Student: What surface does this minibinder cover? The target is a bacterial lysine-2,3-aminomutase C-terminal domain-containing protein.

Target sequence: MPAVLPMRITDRLVAILKAHHPLYINTHFNHPLEITQEASMACMKLADAGIPLGCQTVLLKGVNDNAETMKRLMRALLRIRVKPYYLFQADLTRGTDHFRTTTATGIAIMRSLYGHISGMAVPTFALDAPGGKGKIPLTPQYIMEKGKNLVFENYQGAVCTYPEAGEGF

Starting binder: MFLIIEFYNKKGKKYKIKLPVVDDDFDEDDEDFEDELEKFLDAAPNSDDDDEVRKAFMKLYRRLFRR

Modelled complex:
């Protein structure tokens, strides 16, 4: 069982880091089982020093590619004071193809999160565009029509409208 | 597994350090790593000289990635 954080978040390391704000730490957790007591204590030590913590997660077929597992992970991160940052579609790296999901899977998971858990727990689902062309958010579509009224669905599937602002008087 | 430490200098330039997380090795050698990290973080955010920052990062990088 690989450790996600070093068991060696020493008091000296923390003191060095906390003297050098602003700085930010991103962690990597892909499954709730990776949030061991040791990992939790390490994150809490850093957070107690006032260091903001984020998490970058990869969507992995057969590991976390379902709403239940992802909700557990995102809530568990908040409990250890780690803000979910990115959920990444798996890269096209050789030897990882059997872990890759469809992007539709990721979008469905995101629909299960938005409006169903705390917004603080919801990451940005993103794809690294091939050829280093940027991190592109892959967001569920809620907008149904654009015009004088914005027509959209809410998180329960109800159709809603919002009057757009007019141009000037 | 890595911790990614991100910080910004006074001009808003971002620096990233990947701290390797291995269970076994880095603890007992790491007084020198912590000294070099402290020197780097003392200097890099306030430097006007990108070459100085790059040199200090390469010293730290050598300890992180076993080069």

Tutor: It covers a strand and a neighbouring helix. The binder's first strand pairs with target Y24 and N26, while its first helix lies against target R12, I16 and H20. All the structures and binding changes here are computational predictions, not observations.

Student: With that as our template, what does P20R do? Binder P20, in the second strand, has no stable contact with the target.

Tutor: Predicted affinity rises, and this becomes the template. R20 forms backbone hydrogen bonds with target L5 and M7 and rests against P6. Binder K18 now pairs with target L5, and both it and F2 touch target V4. Proline lacks a backbone NH, so replacing it probably helps the strands pair.

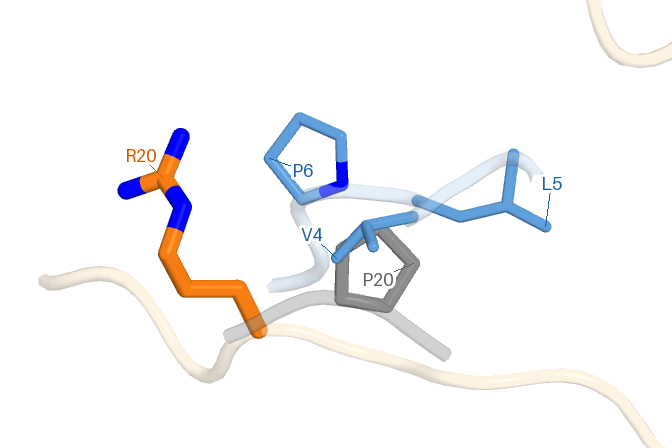
P20R beside target V4, L5 and P6, with the old side chain gray, the new one orange and target residues blue. Only one of the repeated predictions is pictured each time, with dashes for its possible hydrogen bonds; the text goes by what most predictions agree on, which may be fewer bonds.

Student: What about I4W, E6I and L19Y together? I4 pairs with target N26 and touches H28, E6 hydrogen-bonds to Y24 and N26, and L19 lies against L5 and M7.

Tutor: The mutant underperforms in silico, with no reliable placement on the target. Larger rings may crowd the paired strands, but no mutation can be singled out.

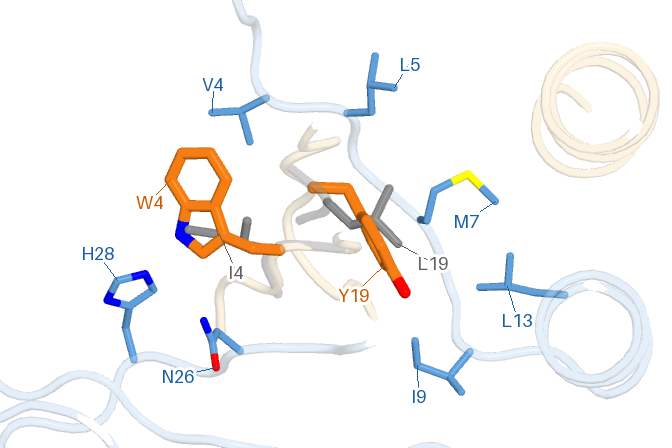
L19Y and I4W with target L5, M7, N26 and H28.

Student: And I4L, I17Y and K18W? I4 meets target N26 and H28, I17 touches L5, and K18 contacts V4 and pairs with L5.

Tutor: Computed binding goes down sharply, and the complex becomes uncertain. Both strands change at once, so crowding by the aromatics is only a guess.

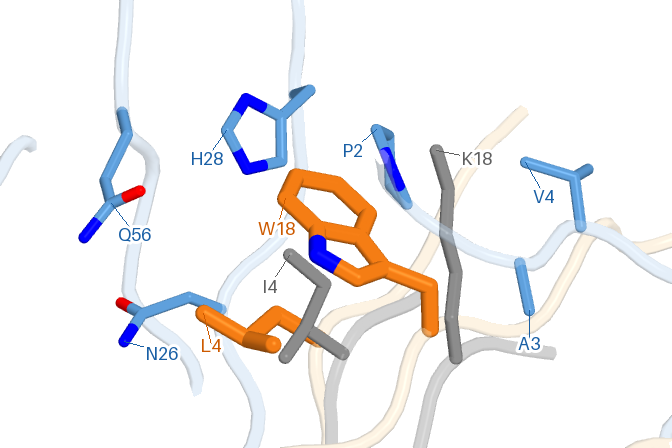
K18W and I4L with target A3, V4, N26 and H28.

Student: What does I5E do alone? Binder I5 nestles against target L17, L23 and I25.

Tutor: It is predicted to be very damaging. No dependable structure emerges, but burying a carboxylate among those hydrophobic side chains would probably cost it its water without supplying a partner.

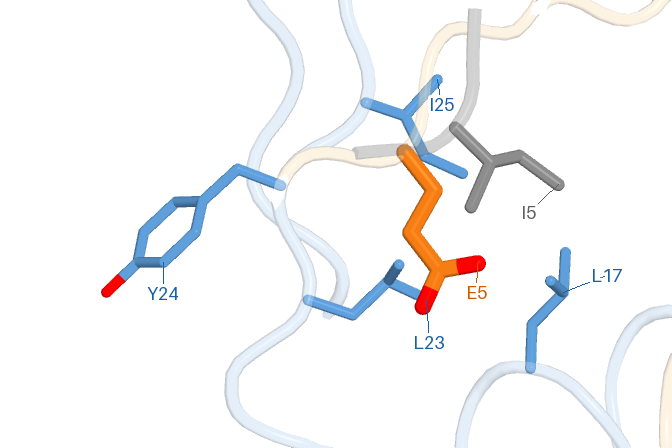
I5E with target L17, L23, Y24 and I25.

Student: How about F26L, in a binder loop? F26 only grazes target R8.

Tutor: It is predicted to be tolerated, with little change, so the template keeps phenylalanine. L26 brushes target P6 and R8, suggesting that the ring contributes little.

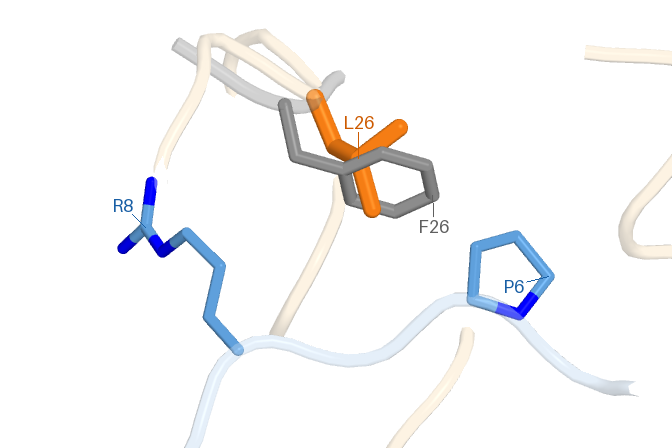
F26L near target P6 and R8.

Student: E34D shortens a side chain in the first helix. E34 hydrogen-bonds to target T10 and lies along R12, forming a salt bridge.

Tutor: Predicted affinity falls, and the binder's position is unclear. Aspartate keeps the charge but may lack the reach for those partners; it also suits helices less well.

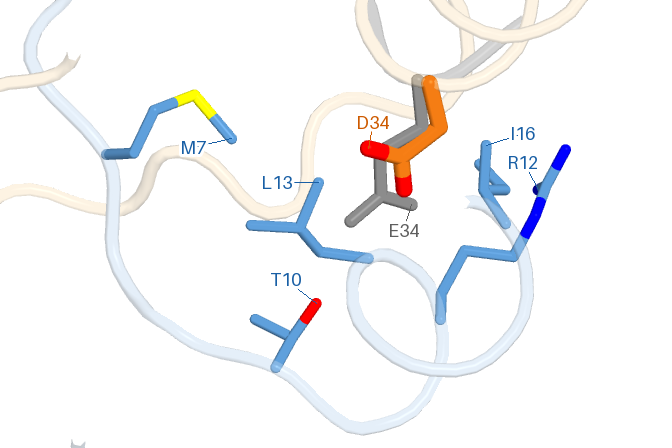
E34D with target T10, R12 and I16.

Student: What about L41I in the same helix, where L41 leans on target H20?

Tutor: That mutant is predicted to bind worse, without a trustworthy arrangement to inspect. Isoleucine branches close to the backbone, which may spoil the fit or strain the helix.

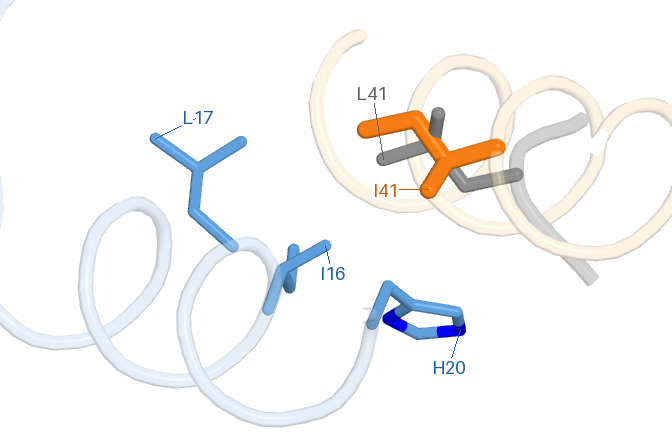
L41I with target I16, L17 and H20.

Student: In the second helix, F65 touches target P6. What happens with F65W?

Tutor: Computed binding hardly moves, and the template stays. W65 keeps no lasting target contact, so the original one seems dispensable.

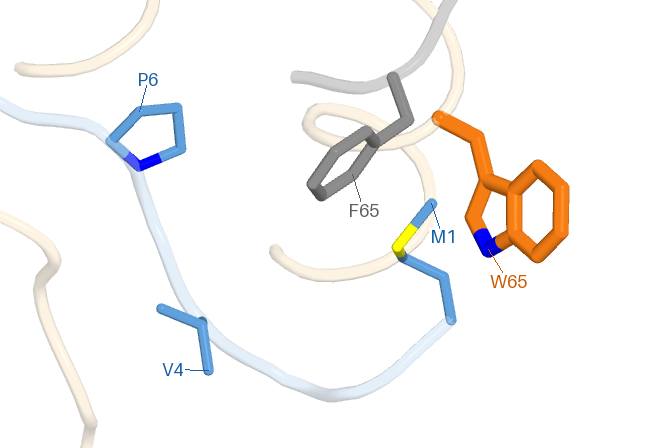
F65W with target M1, V4 and P6.

Student: And I4A, E6P and Y61Q? I4 and E6 pair with target N26 and Y24, respectively, and Y61 rests on A3.

Tutor: Together they underperform in silico, leaving the binding mode unresolved. Proline could interrupt strand pairing, though lost packing at the other positions might also matter.

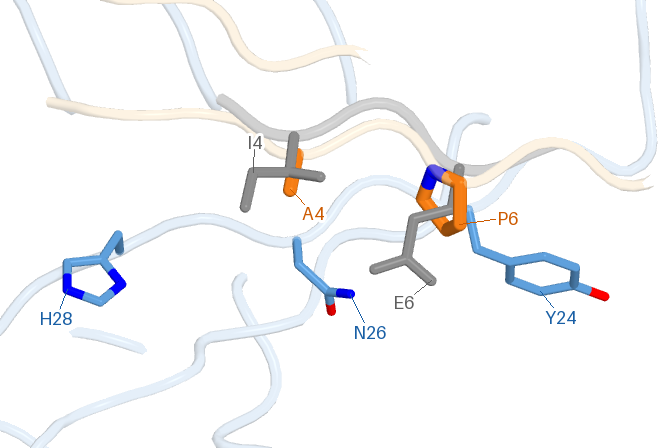
I4A and E6P with target Y24, N26 and H28.

Student: What of R20Y? R20 has backbone bonds to target L5 and M7 and touches P6.

Tutor: Predicted affinity falls, and no convincing complex forms. Tyrosine also has a backbone NH, so that alone is evidently not enough. Arginine's flexibility or charge may help, but the contacts do not settle it.

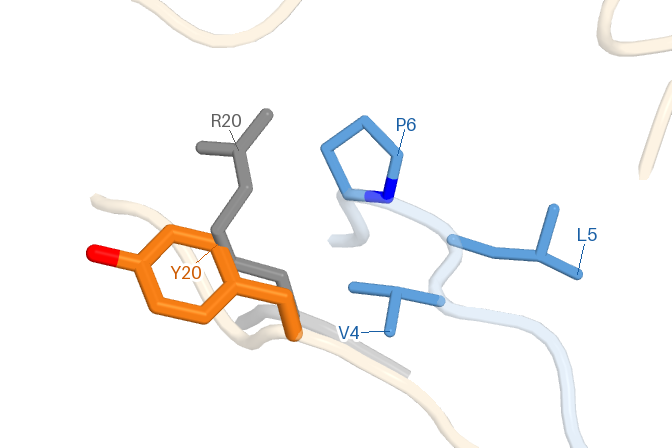
R20Y beside target V4, L5 and P6.

Student: How does F57L fare? F57, in the second helix, contacts target A3.

Tutor: It performs about equally in silico and is not kept. L57 loses steady contact with the target, suggesting that this one is peripheral too.

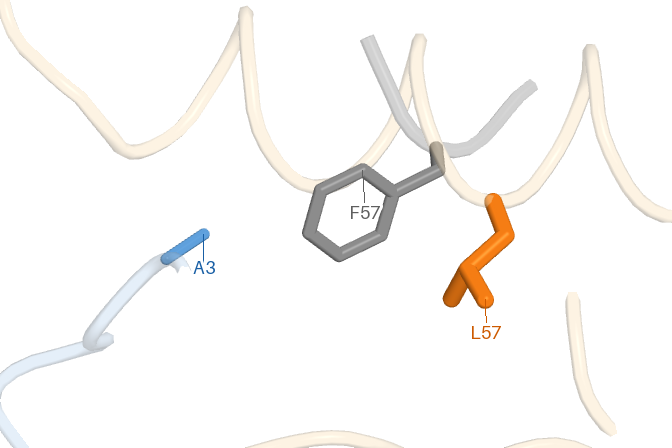
F57L near target A3.

Student: I5R puts a positive charge where isoleucine meets target L17, L23 and I25. What follows?

Tutor: It is predicted to bind far worse, with no credible docking. As with glutamate, the likely problem is a charge in a hydrophobic patch.

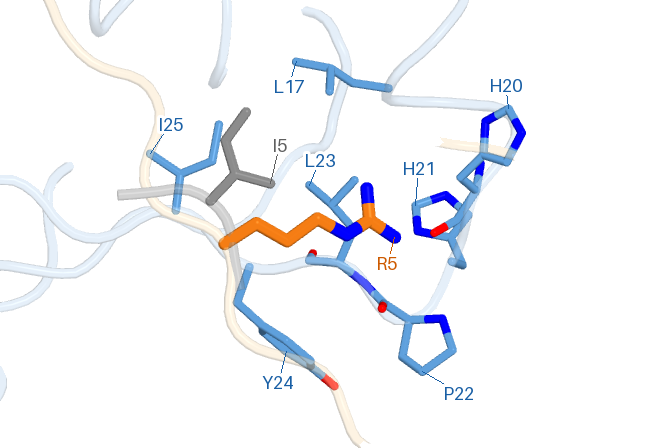
I5R laid onto the template's pose, with target L17, L23 and I25.

Student: And F26W, enlarging the ring that skims target R8?

Tutor: Predicted affinity is essentially level, so the template stands. W26 lies against target P6 and R8, while binder F33 loses its contact with target L5. With both smaller and larger replacements tolerated, this position looks permissive.

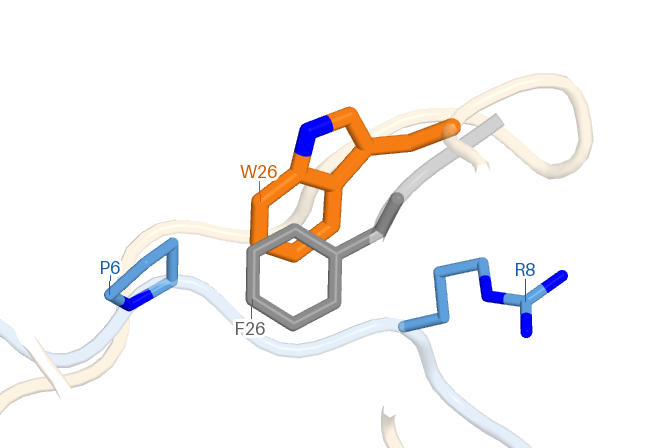
F26W near target P6 and R8.

Student: What about E38Y, D42L and L64A? E38 salt-bridges to target R12 and touches I16, D42 hydrogen-bonds to H20, and L64 contacts L5 and P6.

Tutor: Computed binding goes down, and the interface cannot be placed with confidence. The new side chains cannot make that salt bridge or hydrogen bond, and alanine offers less packing, but their separate effects are unknown.

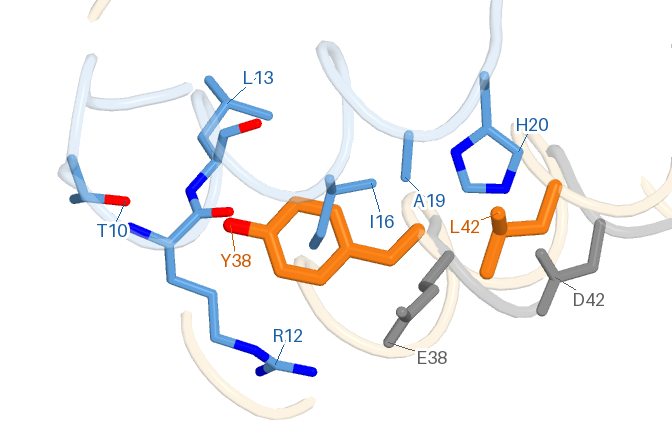
E38Y and D42L laid onto the template's pose, with target R12, I16 and H20.

Student: What does P45M do? P45, in the first helix, makes no persistent target contact.

Tutor: Predicted affinity rises greatly, giving a new template. M45 settles against target H20. New backbone hydrogen bonds also link binder Y8 to target P22, and binder D23 and F26 to target R8. Methionine probably adds packing, while removing proline may steady the helix.

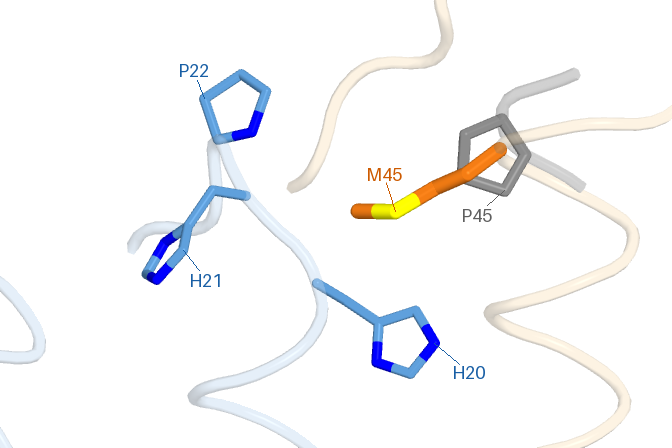
P45M beside target H20, H21 and P22.

Student: Then F2L, I4T and L41M? F2 touches target V4, I4 pairs with N26 and touches H28, and L41 leans on H20.

Tutor: The mutant outperforms the template in silico and replaces it. L2 now meets target H28, T4 hydrogen-bonds to H28 while still pairing with N26, and M41 reaches both L17 and H20. Binder M1 and L3 gain contacts with target C43 and T27, respectively. Binder E6 loses its bond to target N26, L19 its contact with L5, and R20 its packing on P6. Threonine's hydroxyl and methionine's flexible reach plausibly help, but neither is tested alone.

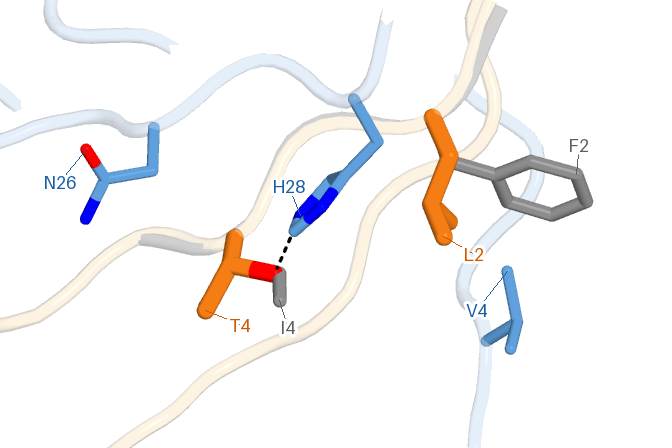
I4T and F2L with target V4, N26 and H28.

Student: And L3Y? Binder L3 sits against target I25 and T27.

Tutor: It is predicted to bind worse. Y3 keeps those contacts and reaches target L46, and binder L19 regains target L5. However, binder M1 loses target C43, while D23 loses its backbone bond to R8 and E34 its salt bridge with R12. The larger ring may shift the binder at the expense of distant contacts.

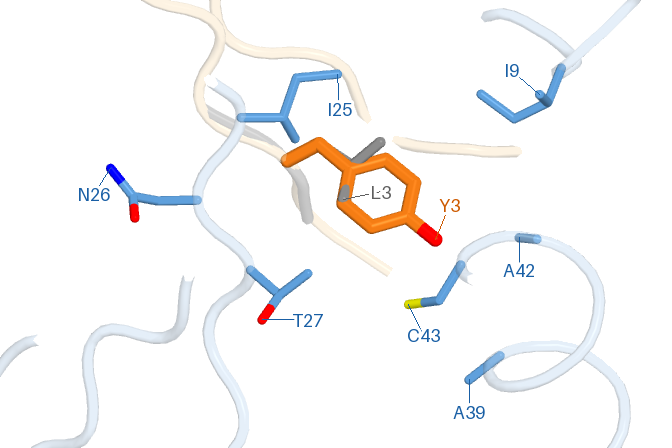
L3Y with target I9, I25, T27 and C43.

Student: Which design comes out best?

Tutor: The template carrying F2L, I4T, P20R, L41M and P45M. It is predicted to bind far better than the start, with a confidently modelled interface.

Final binder: MLLTIEFYNKKGKKYKIKLRVVDDDFDEDDEDFEDELEKFMDAAMNSDDDDEVRKAFMKLYRRLFRR

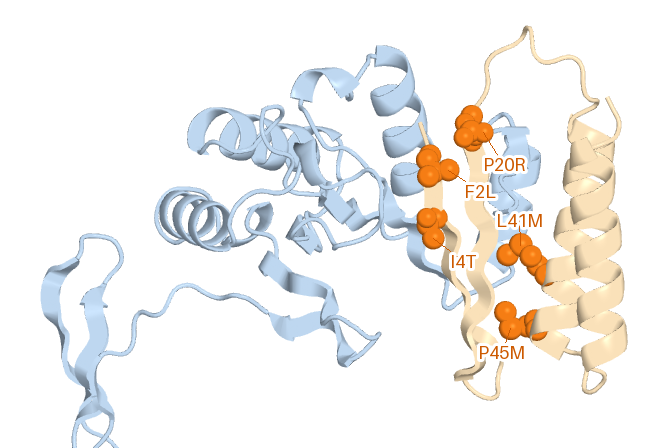
The final complex, with the target pale blue, the binder pale orange and side chains changed from the start as orange spheres.

Student: So what does this target want from a binder?

Tutor: The predictions favor backbone pairing along two stretches: binder positions 4, 6 and 8 with target N26, Y24 and P22, and positions 18 to 22 with target L5 and M7. Among the side chains, they favor hydrophobic isoleucine at binder position 5, leucine over tyrosine at 3, and arginine at 20. In the first helix, they favor glutamate at 34 for target T10 and R12, and methionine at 45 against H20.

Leucine at 2, threonine at 4, methionine at 41 and the acids at 38 and 42 belong to the favored design, though their support comes from combined mutations. Positions 26, 57 and 65 tolerate the hydrophobic swaps tried. The predictions argue against charge at 5, proline at 20 or 45, tyrosine at 20, a shorter acid at 34 and isoleucine at 41.